The target is NADPH-dependent diflavin oxidoreductase 1 (ATR3) from Arabidopsis thaliana.

Target sequence: KPDCFLKMTRNEVLTKAESTKDVRHFEFQFVSSTIEYEVGDVVELLPSQNSSVVDAFIERCGLDPESFITVGPRETENSSFSEEMITQIPIKLKTFVELTMDVTSASPRRYFFEIMSFYATAEHEKERLQYFASPEGRDDLYNYNQKERRSILEVLEDFPSVQIPFDWLVQLVPPLKPRAFSISSSPLAHPAAVHLTVSIVSWITPYKRTRKGLCSSWLASLAPEQEVNIPVWFHKGSLPAPSQSLP

Starting nanobody, numbered sequentially along the chain: QVQLQESGGGLVQPGGSLRLSCAASGFTFEDYAMHWVRQAPGEGREWVSDISYSGGRTYYADSVKGRFTIARDNVKNTLYLLMDSLKSDDTAVYYCAKEADYWDSPYGFDSWGQGTQVTVSS

Modelled complex:
Amino acid sequence: KPDCFLKMTRNEVLTKAESTKDVRHFEFQFVSSTIEYEVGDVVELLPSQNSSVVDAFIERCGLDPESFITVGPRETENSSFSEEMITQIPIKLKTFVELTMDVTSASPRRYFFEIMSFYATAEHEKERLQYFASPEGRDDLYNYNQKERRSILEVLEDFPSVQIPFDWLVQLVPPLKPRAFSISSSPLAHPAAVHLTVSIVSWITPYKRTRKGLCSSWLASLAPEQEVNIPVWFHKGSLPAPSQSLP
Amino acid sequence: QVQLQESGGGLVQPGGSLRLSCAASGFTFEDYAMHWVRQAPGEGREWVSDISYSGGRTYYADSVKGRFTIARDNVKNTLYLLMDSLKSDDTAVYYCAKEADYWDSPYGFDSWGQGTQVTVSS
């Protein structure tokens, strides 16, 4: 559950037109509730995934985007008092995928390929998937999948005979996670506002395919007047070394 | 959770050798590619080398190719960097880094240790 919502009020390119880098200054304002923060605190923003990519994933998997599913708790709760308080709200499958499953900016791990092999009906696909999951094929898997930054959808399209049940997809597709940014504004200078300086992440793979960071490129695509409410979480500036700011 | 601890740095004369080690915990080490990066005083970070899941494929920056060797031991969950023919330009803090789970990282890694200092001087 987010701490609050922000909406973008400014999107300014900071880098020169001839630069190969794209660095932006973003300004946001609180939508309905205000969170107190300090300079150097961190905000996490949940990115929006491209709807057409989500649709393509759902179609490739043979799923009904309008069907309703129920999200149950994991079995880490063992108090009898909490059973009466557990409420499961049905959600559209498309909404669940959009909000919880990263189909755009994460590559599947080795176990996903193993499970795909059980659901492949073409023999050459099954053999290839078994190879990738095996110790002998592990380095070739690295080159195929992680070095090329292949998405789950791209992998599934390379193995068209594979039809994985949704229950497995929920377990195996990496979760969509908020991305953390250091806050560059002071609430003393800019009351009720949050400013970020963000490098737009871009990557050229060995086979010359362009990959972009999900959150940074999504933020770059937003117009300030748009009515997009961004779910956010605030944290004290206690996050580990500035990994997002150094690379 | 993820913990990476580098060791083996020190002071060495030009032409000398060092072996860096990185102890890894908190993740399934053998399922992730691993990297060495370095940062010289007053400079940005420089990617040095990376190694595939089983160690069968290795990659090096041009500045260290032929002098440095990356290796891993998946039984001991340890990453190594063997540095030969060291030059003063190799003086830096060396960091062990874990392959990123998500593409949002500009260099393709999401965790690193505290680093170990390597100083090459006469």
């Amino acid at each position: 559950k987010p701490d609050c919502f922000l909406k973008m009020t400014r999107n300014e390119v900071l880098t020169k037109a001839e630069s190969t880098k794209d660095v932006r200054h973003f300004e946001f304002q609180f939508v309905s509730s205000t969170i107190e923060y300090e300079v150097g605190d961190v905000v996490e923003l949940l990115p929006s995934q491209n709807s057409s990519v989500v649709d393509a994933f759902i179609e490739r998997c043979g799923l009904d985007p309008e069907s309703f599913i129920t999200v149950g708790p994991r079995e880490t709760e063992n108090s009898s008092f909490s059973e009466e308080m557990i409420t499961q709200i049905p959600i559209k499958l498309k909404t669940f995928v959009e909000l919880t499953m990263d189909v755009t900016s994460a590559s599947p791990r080795r176990y996903f390929f193993e499970i795909m092999s059980f659901y492949a009906t073409a023999e050459h696909e099954k053999e290839r998937l078994q190879y990738f999951a095996s110790p002998e094929g592990r380095d070739d898997l690295y080159n195929y999948n992680q070095k090329e930054r292949r998405s789950i959808l791209e992998v599934l399209e390379d193995f068209p005979s594979v039809q994985i049940p949704f229950d497995w997809l929920v377990q195996l597709v990496p979760p969509l996670k908020p991305r953390a940014f250091s806050i560059s504004s002071s609430p003393l200078a800019h009351p009720a506002a949050v400013h970020l300086t963000v490098s737009i992440v871009s990557w050229i793979t060995p086979y010359k395919r362009t990959r972009k960071g999900l959150c940074s490129s999504w933020l770059a695509s937003l117009a300030p007047e748009q009515e997009v409410n961004i779910p956010v979480w605030f944290h004290k500036g206690s996050l580990p070394a500035p990994s997002q700011s150094l690379p | 959770q993820v913990q990476l601890q580098e060791s083996g740095g020190g002071l060495v004369q030009p032409g000398g050798s060092l072996r860096l080690s990185c102890a890894a915990s908190g993740f399934t080490f053998e399922d992730y590619a691993m990297h060495w990066v370095r940062q010289a005083p007053g400079e940005g970070r420089e990617w040095v080398s990376d190694i595939s899941y089983s160690g069968g494929r290795t990659y090096y920056a041009d500045s260290v190719k032929g002098r440095f060797t990356i290796a891993r031991d998946n039984v001991k969950n340890t990453l190594y960097l063997l540095m030969d023919s060291l030059k003063s330009d190799d003086t830096a803090v060396y960091y062990c880094a874990k392959e990123a789970d998500y593409w949002d990282s500009p260099y393709g890694f999401d965790s690193w240790g505290q680093g170990t200092q390597v100083t090459v001087s006469s």

Every structure and binding outcome here is predicted by a model rather than measured.

Round 1 makes the CDR3 substitutions A100G, F109M and S111V. In the model they seem inconsequential for binding, so the starting design remains the template, the best design so far. V111 gains packing against target S243, while G100 and M109 only graze the target. The binder loses two links to target R109, the backbone hydrogen bond from position 100 and the salt bridge from E99. Gains and losses may cancel.

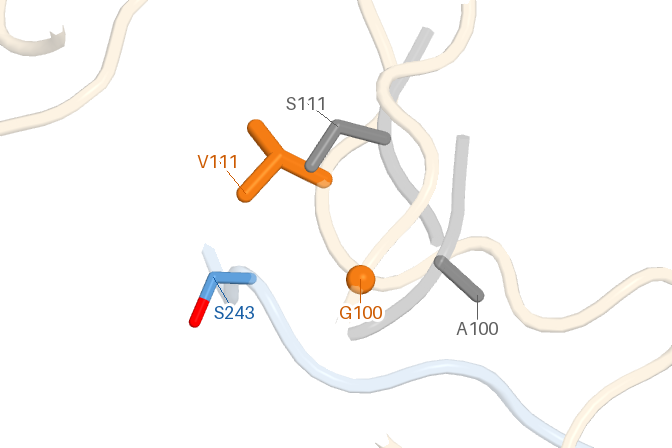
A100G and S111V with target S243, showing old side chains in gray, new ones in orange and target residues in blue. Only one of the repeated predictions is pictured each time, with dashes for its possible hydrogen bonds; the discussion ignores those that don't recur across predictions.

Round 2 pairs Y53W in CDR2 with A100G. The pair is predicted to be slightly unfavorable for binding and is dropped. Y53 packs against target R138 and Y142 and makes a backbone hydrogen bond to target D139. W53 instead lies against target L141, Y142 and Q146. Binder S52 and S54 also lose contacts with target D139, suggesting that the larger ring disturbs the loop's hold there.

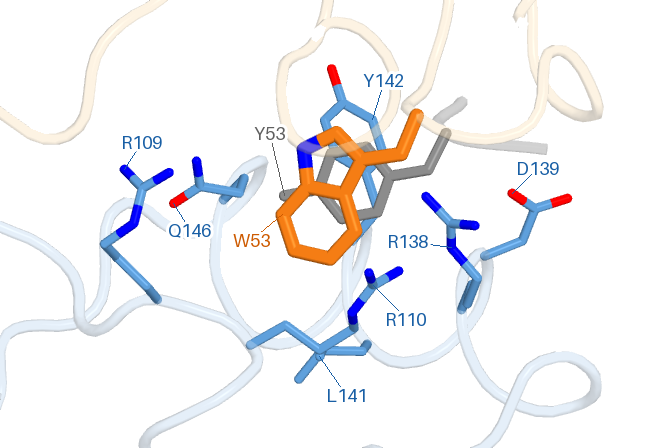
Y53W among target R138, D139, L141, Y142 and Q146.

Round 3 combines E30D in CDR1 with A100G. The computed outcome is a more stable complex, and this becomes the template. The shorter D30 keeps the salt bridge to target R138 and adds a backbone hydrogen bond to it. G100 again gives up the bond to target R109, while binder E99 shifts from that arginine to target R149 and Y142. Neither substitution is tested alone, so the gain belongs to the pair.

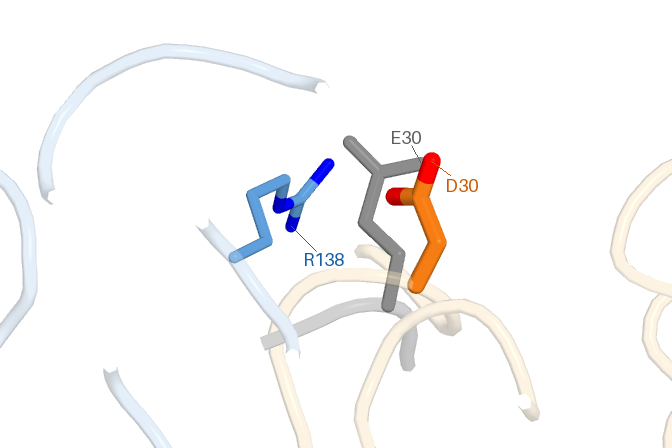
E30D beside target R138.

Round 4 introduces Y59M in CDR2 with D101W and W103E in CDR3. The model says they greatly weaken the interface, and the template stands. W103 packs across a broad patch and hydrogen-bonds to target S105 and S107, whereas E103 reaches only target W203 and R149, forming a salt bridge with the latter. M59 loses the hydrogen bond to target N143, and W101 the salt bridge to target R109. Removing the large ring at 103 is a plausible cost, though all three may contribute.

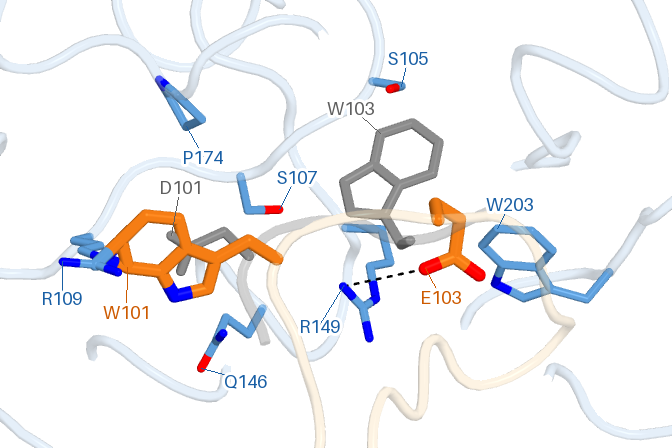
W103E and D101W with target S107, R109, R149, P174 and W203.

Round 5 tries D30E and D31Y in CDR1. Predicted target engagement is slightly reduced relative to the template, so neither is kept. Both aspartates form salt bridges with target R138, which E30 and Y31 merely brush. Losing that charge pairing probably accounts for the dip.

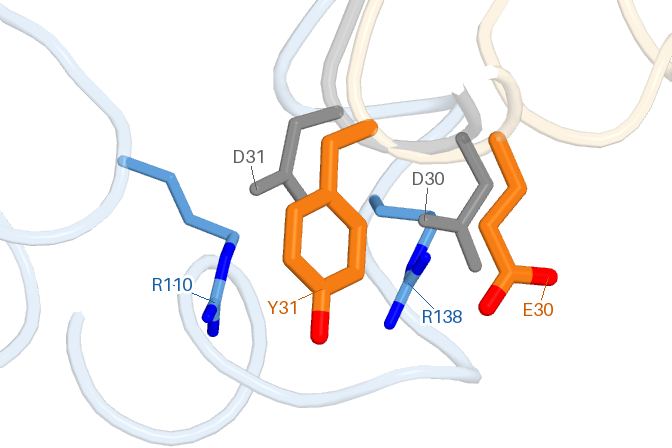
D31Y and D30E near target R110 and R138.

Round 6 places Y107D and F109Q in CDR3. They appear to make no difference to predicted binding and are set aside. Y107 makes a backbone hydrogen bond to target R149, while D107 only skims target A180. Position 109 has no lasting contact with either side chain, suggesting that these two aromatic rings carry little of the interface.

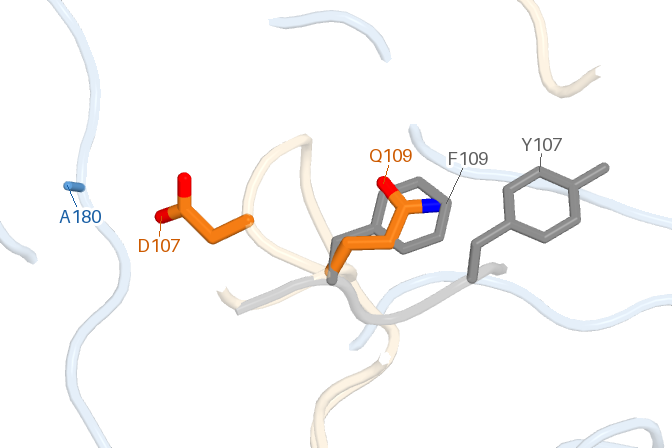
Y107D and F109Q with target A180, the old binder overlaid on the new pose.

Round 7 makes D30E and D31E in CDR1 and K98R in CDR3. The set is modelled as slightly favorable for binding and enters the template. Both CDR1 positions give up their salt bridges to target R138, but the longer E31 pairs with target R110 and makes a backbone hydrogen bond to target R109. Position 98 has no consistent contact before or after. Compared with round 5, this hints that an acid at 31 suits the arginine cluster, though K98R could also matter.

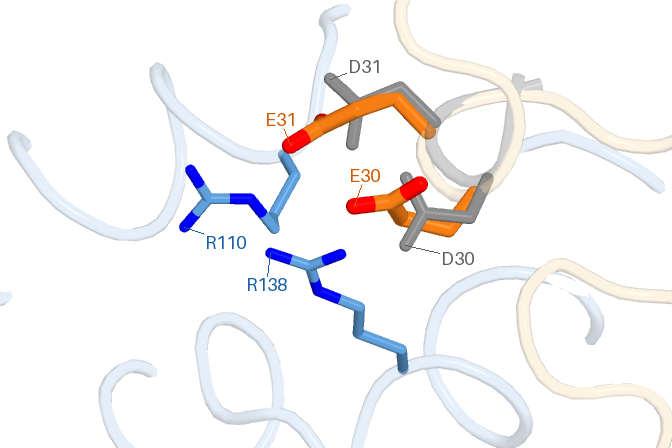
D31E and D30E near target R110 and R138.

Round 8 applies the reversions E31D and R98K along with G108D in CDR3. The computed stability of the complex is about unchanged, and the template stays. D31 retains the salt bridge to target R110 but not the backbone bond to target R109. D108 loses the glycine's faint touch on target R149, and K98 makes no regular contact. Either acid seems acceptable at 31.

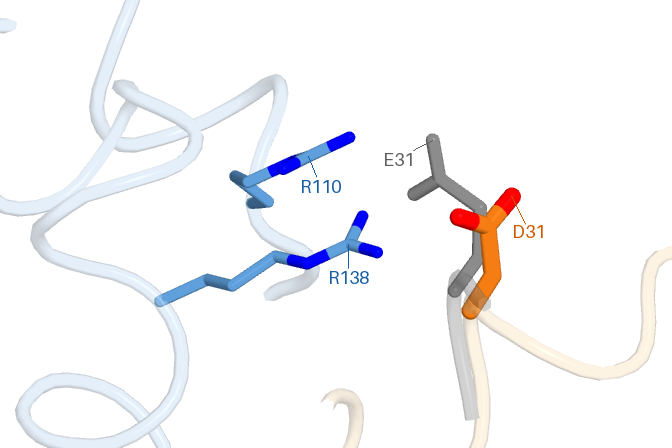
E31D near target R110 and R138.

Round 9 repeats E31D and R98K, now with D101N in CDR3. The model says this slightly strengthens the interface, and all three are carried forward. N101 gives up the salt bridge to target R109 but still packs there, keeps its backbone pairing with target S107, and adds packing and another hydrogen bond to that serine's backbone. An amide can donate such a bond, which a charged aspartate side chain cannot. D31 switches to target R138, and K98 sits near the like charge of target R109. The contrast with round 8 points to D101N without isolating it.

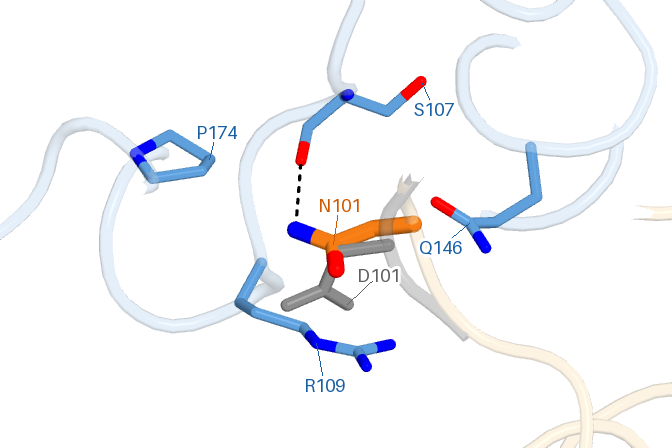
D101N with target S107, R109, Q146 and P174.

Round 10 tests Y102E and P106V in CDR3. Modelled engagement falls far below that of the template, and both are discarded. Y102 rests against target A106, P174, P175 and K177 and hydrogen-bonds to the backbone of target P175. E102 contacts only the lysine, with a salt bridge. P106 packs against target V201 and W203 and makes a backbone hydrogen bond to target R149, whereas V106 meets target P242 instead. The new charge pair apparently cannot replace two fitted rings.

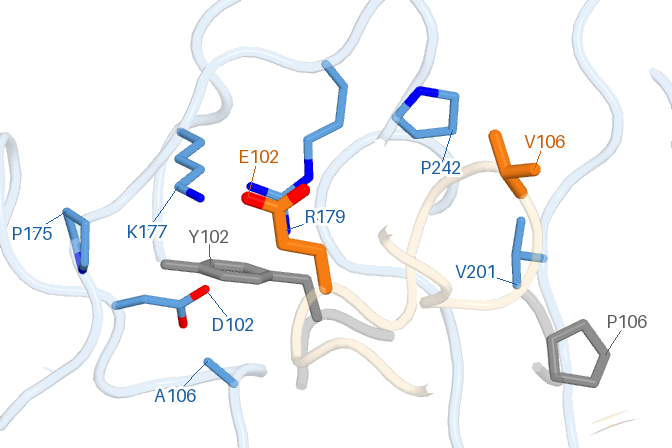
Y102E and P106V with target A106, P175, K177, V201 and P242.

Round 11 makes P106R alone. Placed in the template, it seems strongly unfavorable to predicted binding and is rejected. The model cannot place this variant reliably, so there are no new contacts to interpret. Arginine may fit poorly where the compact, rigid proline meets target V201 and W203, or it may change the loop's shape.

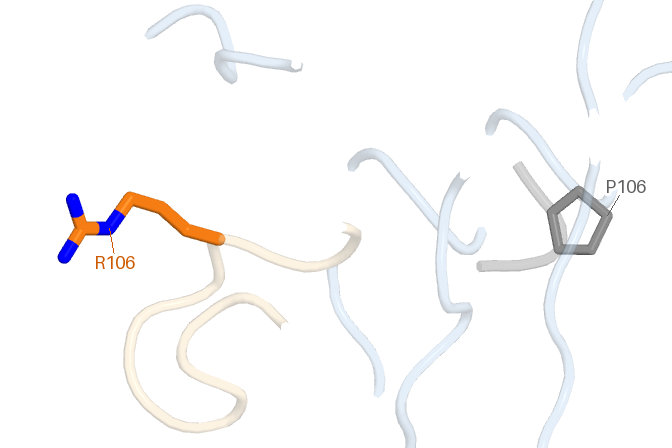
P106R, with the old binder overlaid on the new pose.

Round 12 combines K98R, S105E and G108D in CDR3. Together they are predicted to be favorable for binding, giving a new template. K98 lies close to target R109, while R98 has no persistent target contact, which may relieve repulsion. E105, like the serine it replaces, only grazes target V201 and W203, and position 108 stays out of contact. The direct contacts explain little of this gain.

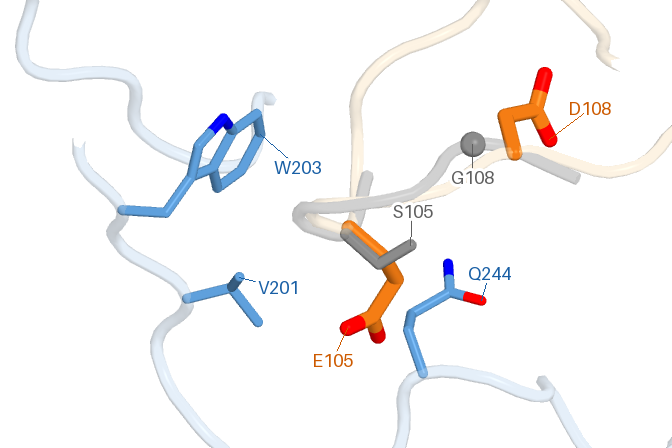
S105E and G108D with target V201, W203 and Q244.

Round 13 introduces N101V and P106E in CDR3. The computed outcome is a less stable complex, so the template holds. V101 keeps the backbone pairing with target S107 and adds packing on target P174, but cannot make the amide's hydrogen bond. E106 preserves the proline's contacts with target R149 and W203, while binder Y102 and W103 lose some packing. The missing bond, a more flexible loop, or both could be responsible.

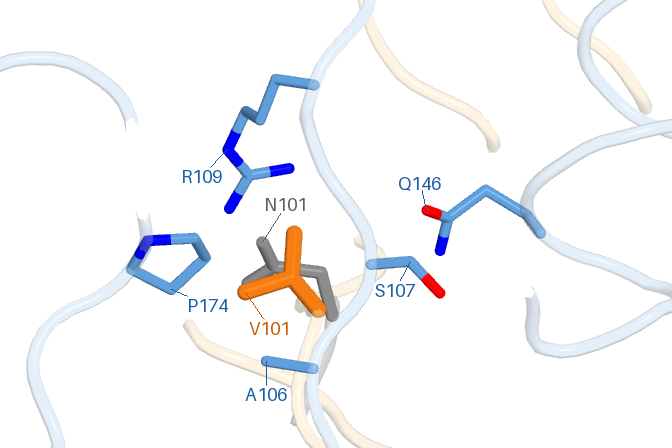
N101V with target A106, S107, R109 and P174.

Round 14 makes the single substitution D50E in CDR2. The model says it strengthens the interface, and it joins the template. Both acids hydrogen-bond to target Y142 and form a salt bridge with target K147. Elsewhere, binder W103, D104 and P106 gain contacts with target S107, C215 and V201 respectively, while binder S52 and Y102 shed some packing. The extra methylene may let the acid hold its partners while CDR3 seats better.

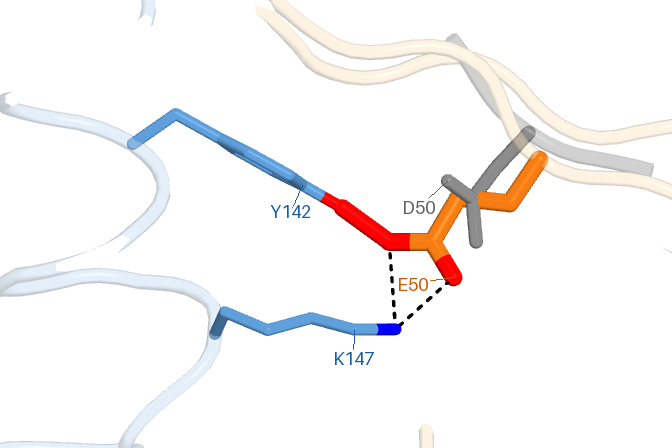
D50E with target Y142 and K147.

Round 15 tries E105T in CDR3. Predicted engagement is slightly reduced relative to the template, so E105 stays. Both side chains only brush target V201 and W203. However, binder W103 loses its packing on target S107, and binder D104 its hydrogen bond to the backbone of target C215, suggesting an indirect effect through the loop.

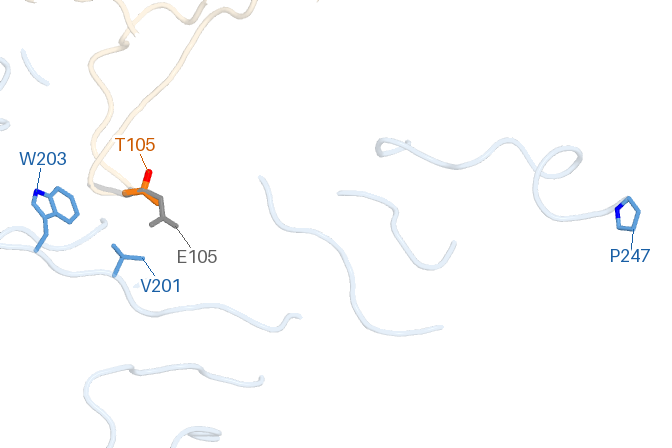
E105T with target V201, W203 and P247.

The best design is the template from round 14, carrying D50E, K98R, A100G, D101N, S105E and G108D. It is predicted to bind far better than the start, and its interface is modelled with confidence.

Final sequence: QVQLQESGGGLVQPGGSLRLSCAASGFTFEDYAMHWVRQAPGEGREWVSEISYSGGRTYYADSVKGRFTIARDNVKNTLYLLMDSLKSDDTAVYYCAREGNYWDEPYDFDSWGQGTQVTVSS

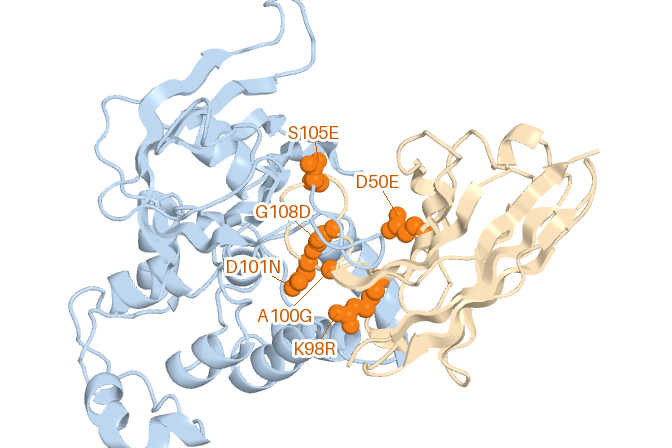
The final complex, with the target in pale blue, the binder in pale orange and side chains that differ from the start as orange spheres.

The predictions favor a binder whose CDR3 keeps its rings: Y102 against target P174, P175 and K177, W103 against target S107, R149 and W203, and P106 against target V201 and W203. Beside them, an amide at 101 appears to suit the backbone of target S107. In CDR2, they favor Y53 on target Y142, with the small S52, S54 and G56 hydrogen-bonding to target D139.

The favored design also meets the target's basic residues with acids: D or E at 31 for target R110 or R138, E99 for target R149 and D104 for target R179. Glutamate at 50, facing target K147, is the one improvement isolated by a single substitution. R98, E105 and D108 are favored as a group despite little direct contact.

The predictions argue against arginine at 106 and, less cleanly because other substitutions came along, against other replacements of that proline or bulkier rings at 31 and 53. They also discourage trading the aromatic packing at 102 or 103 for a salt bridge, since both designs that do so fare far worse.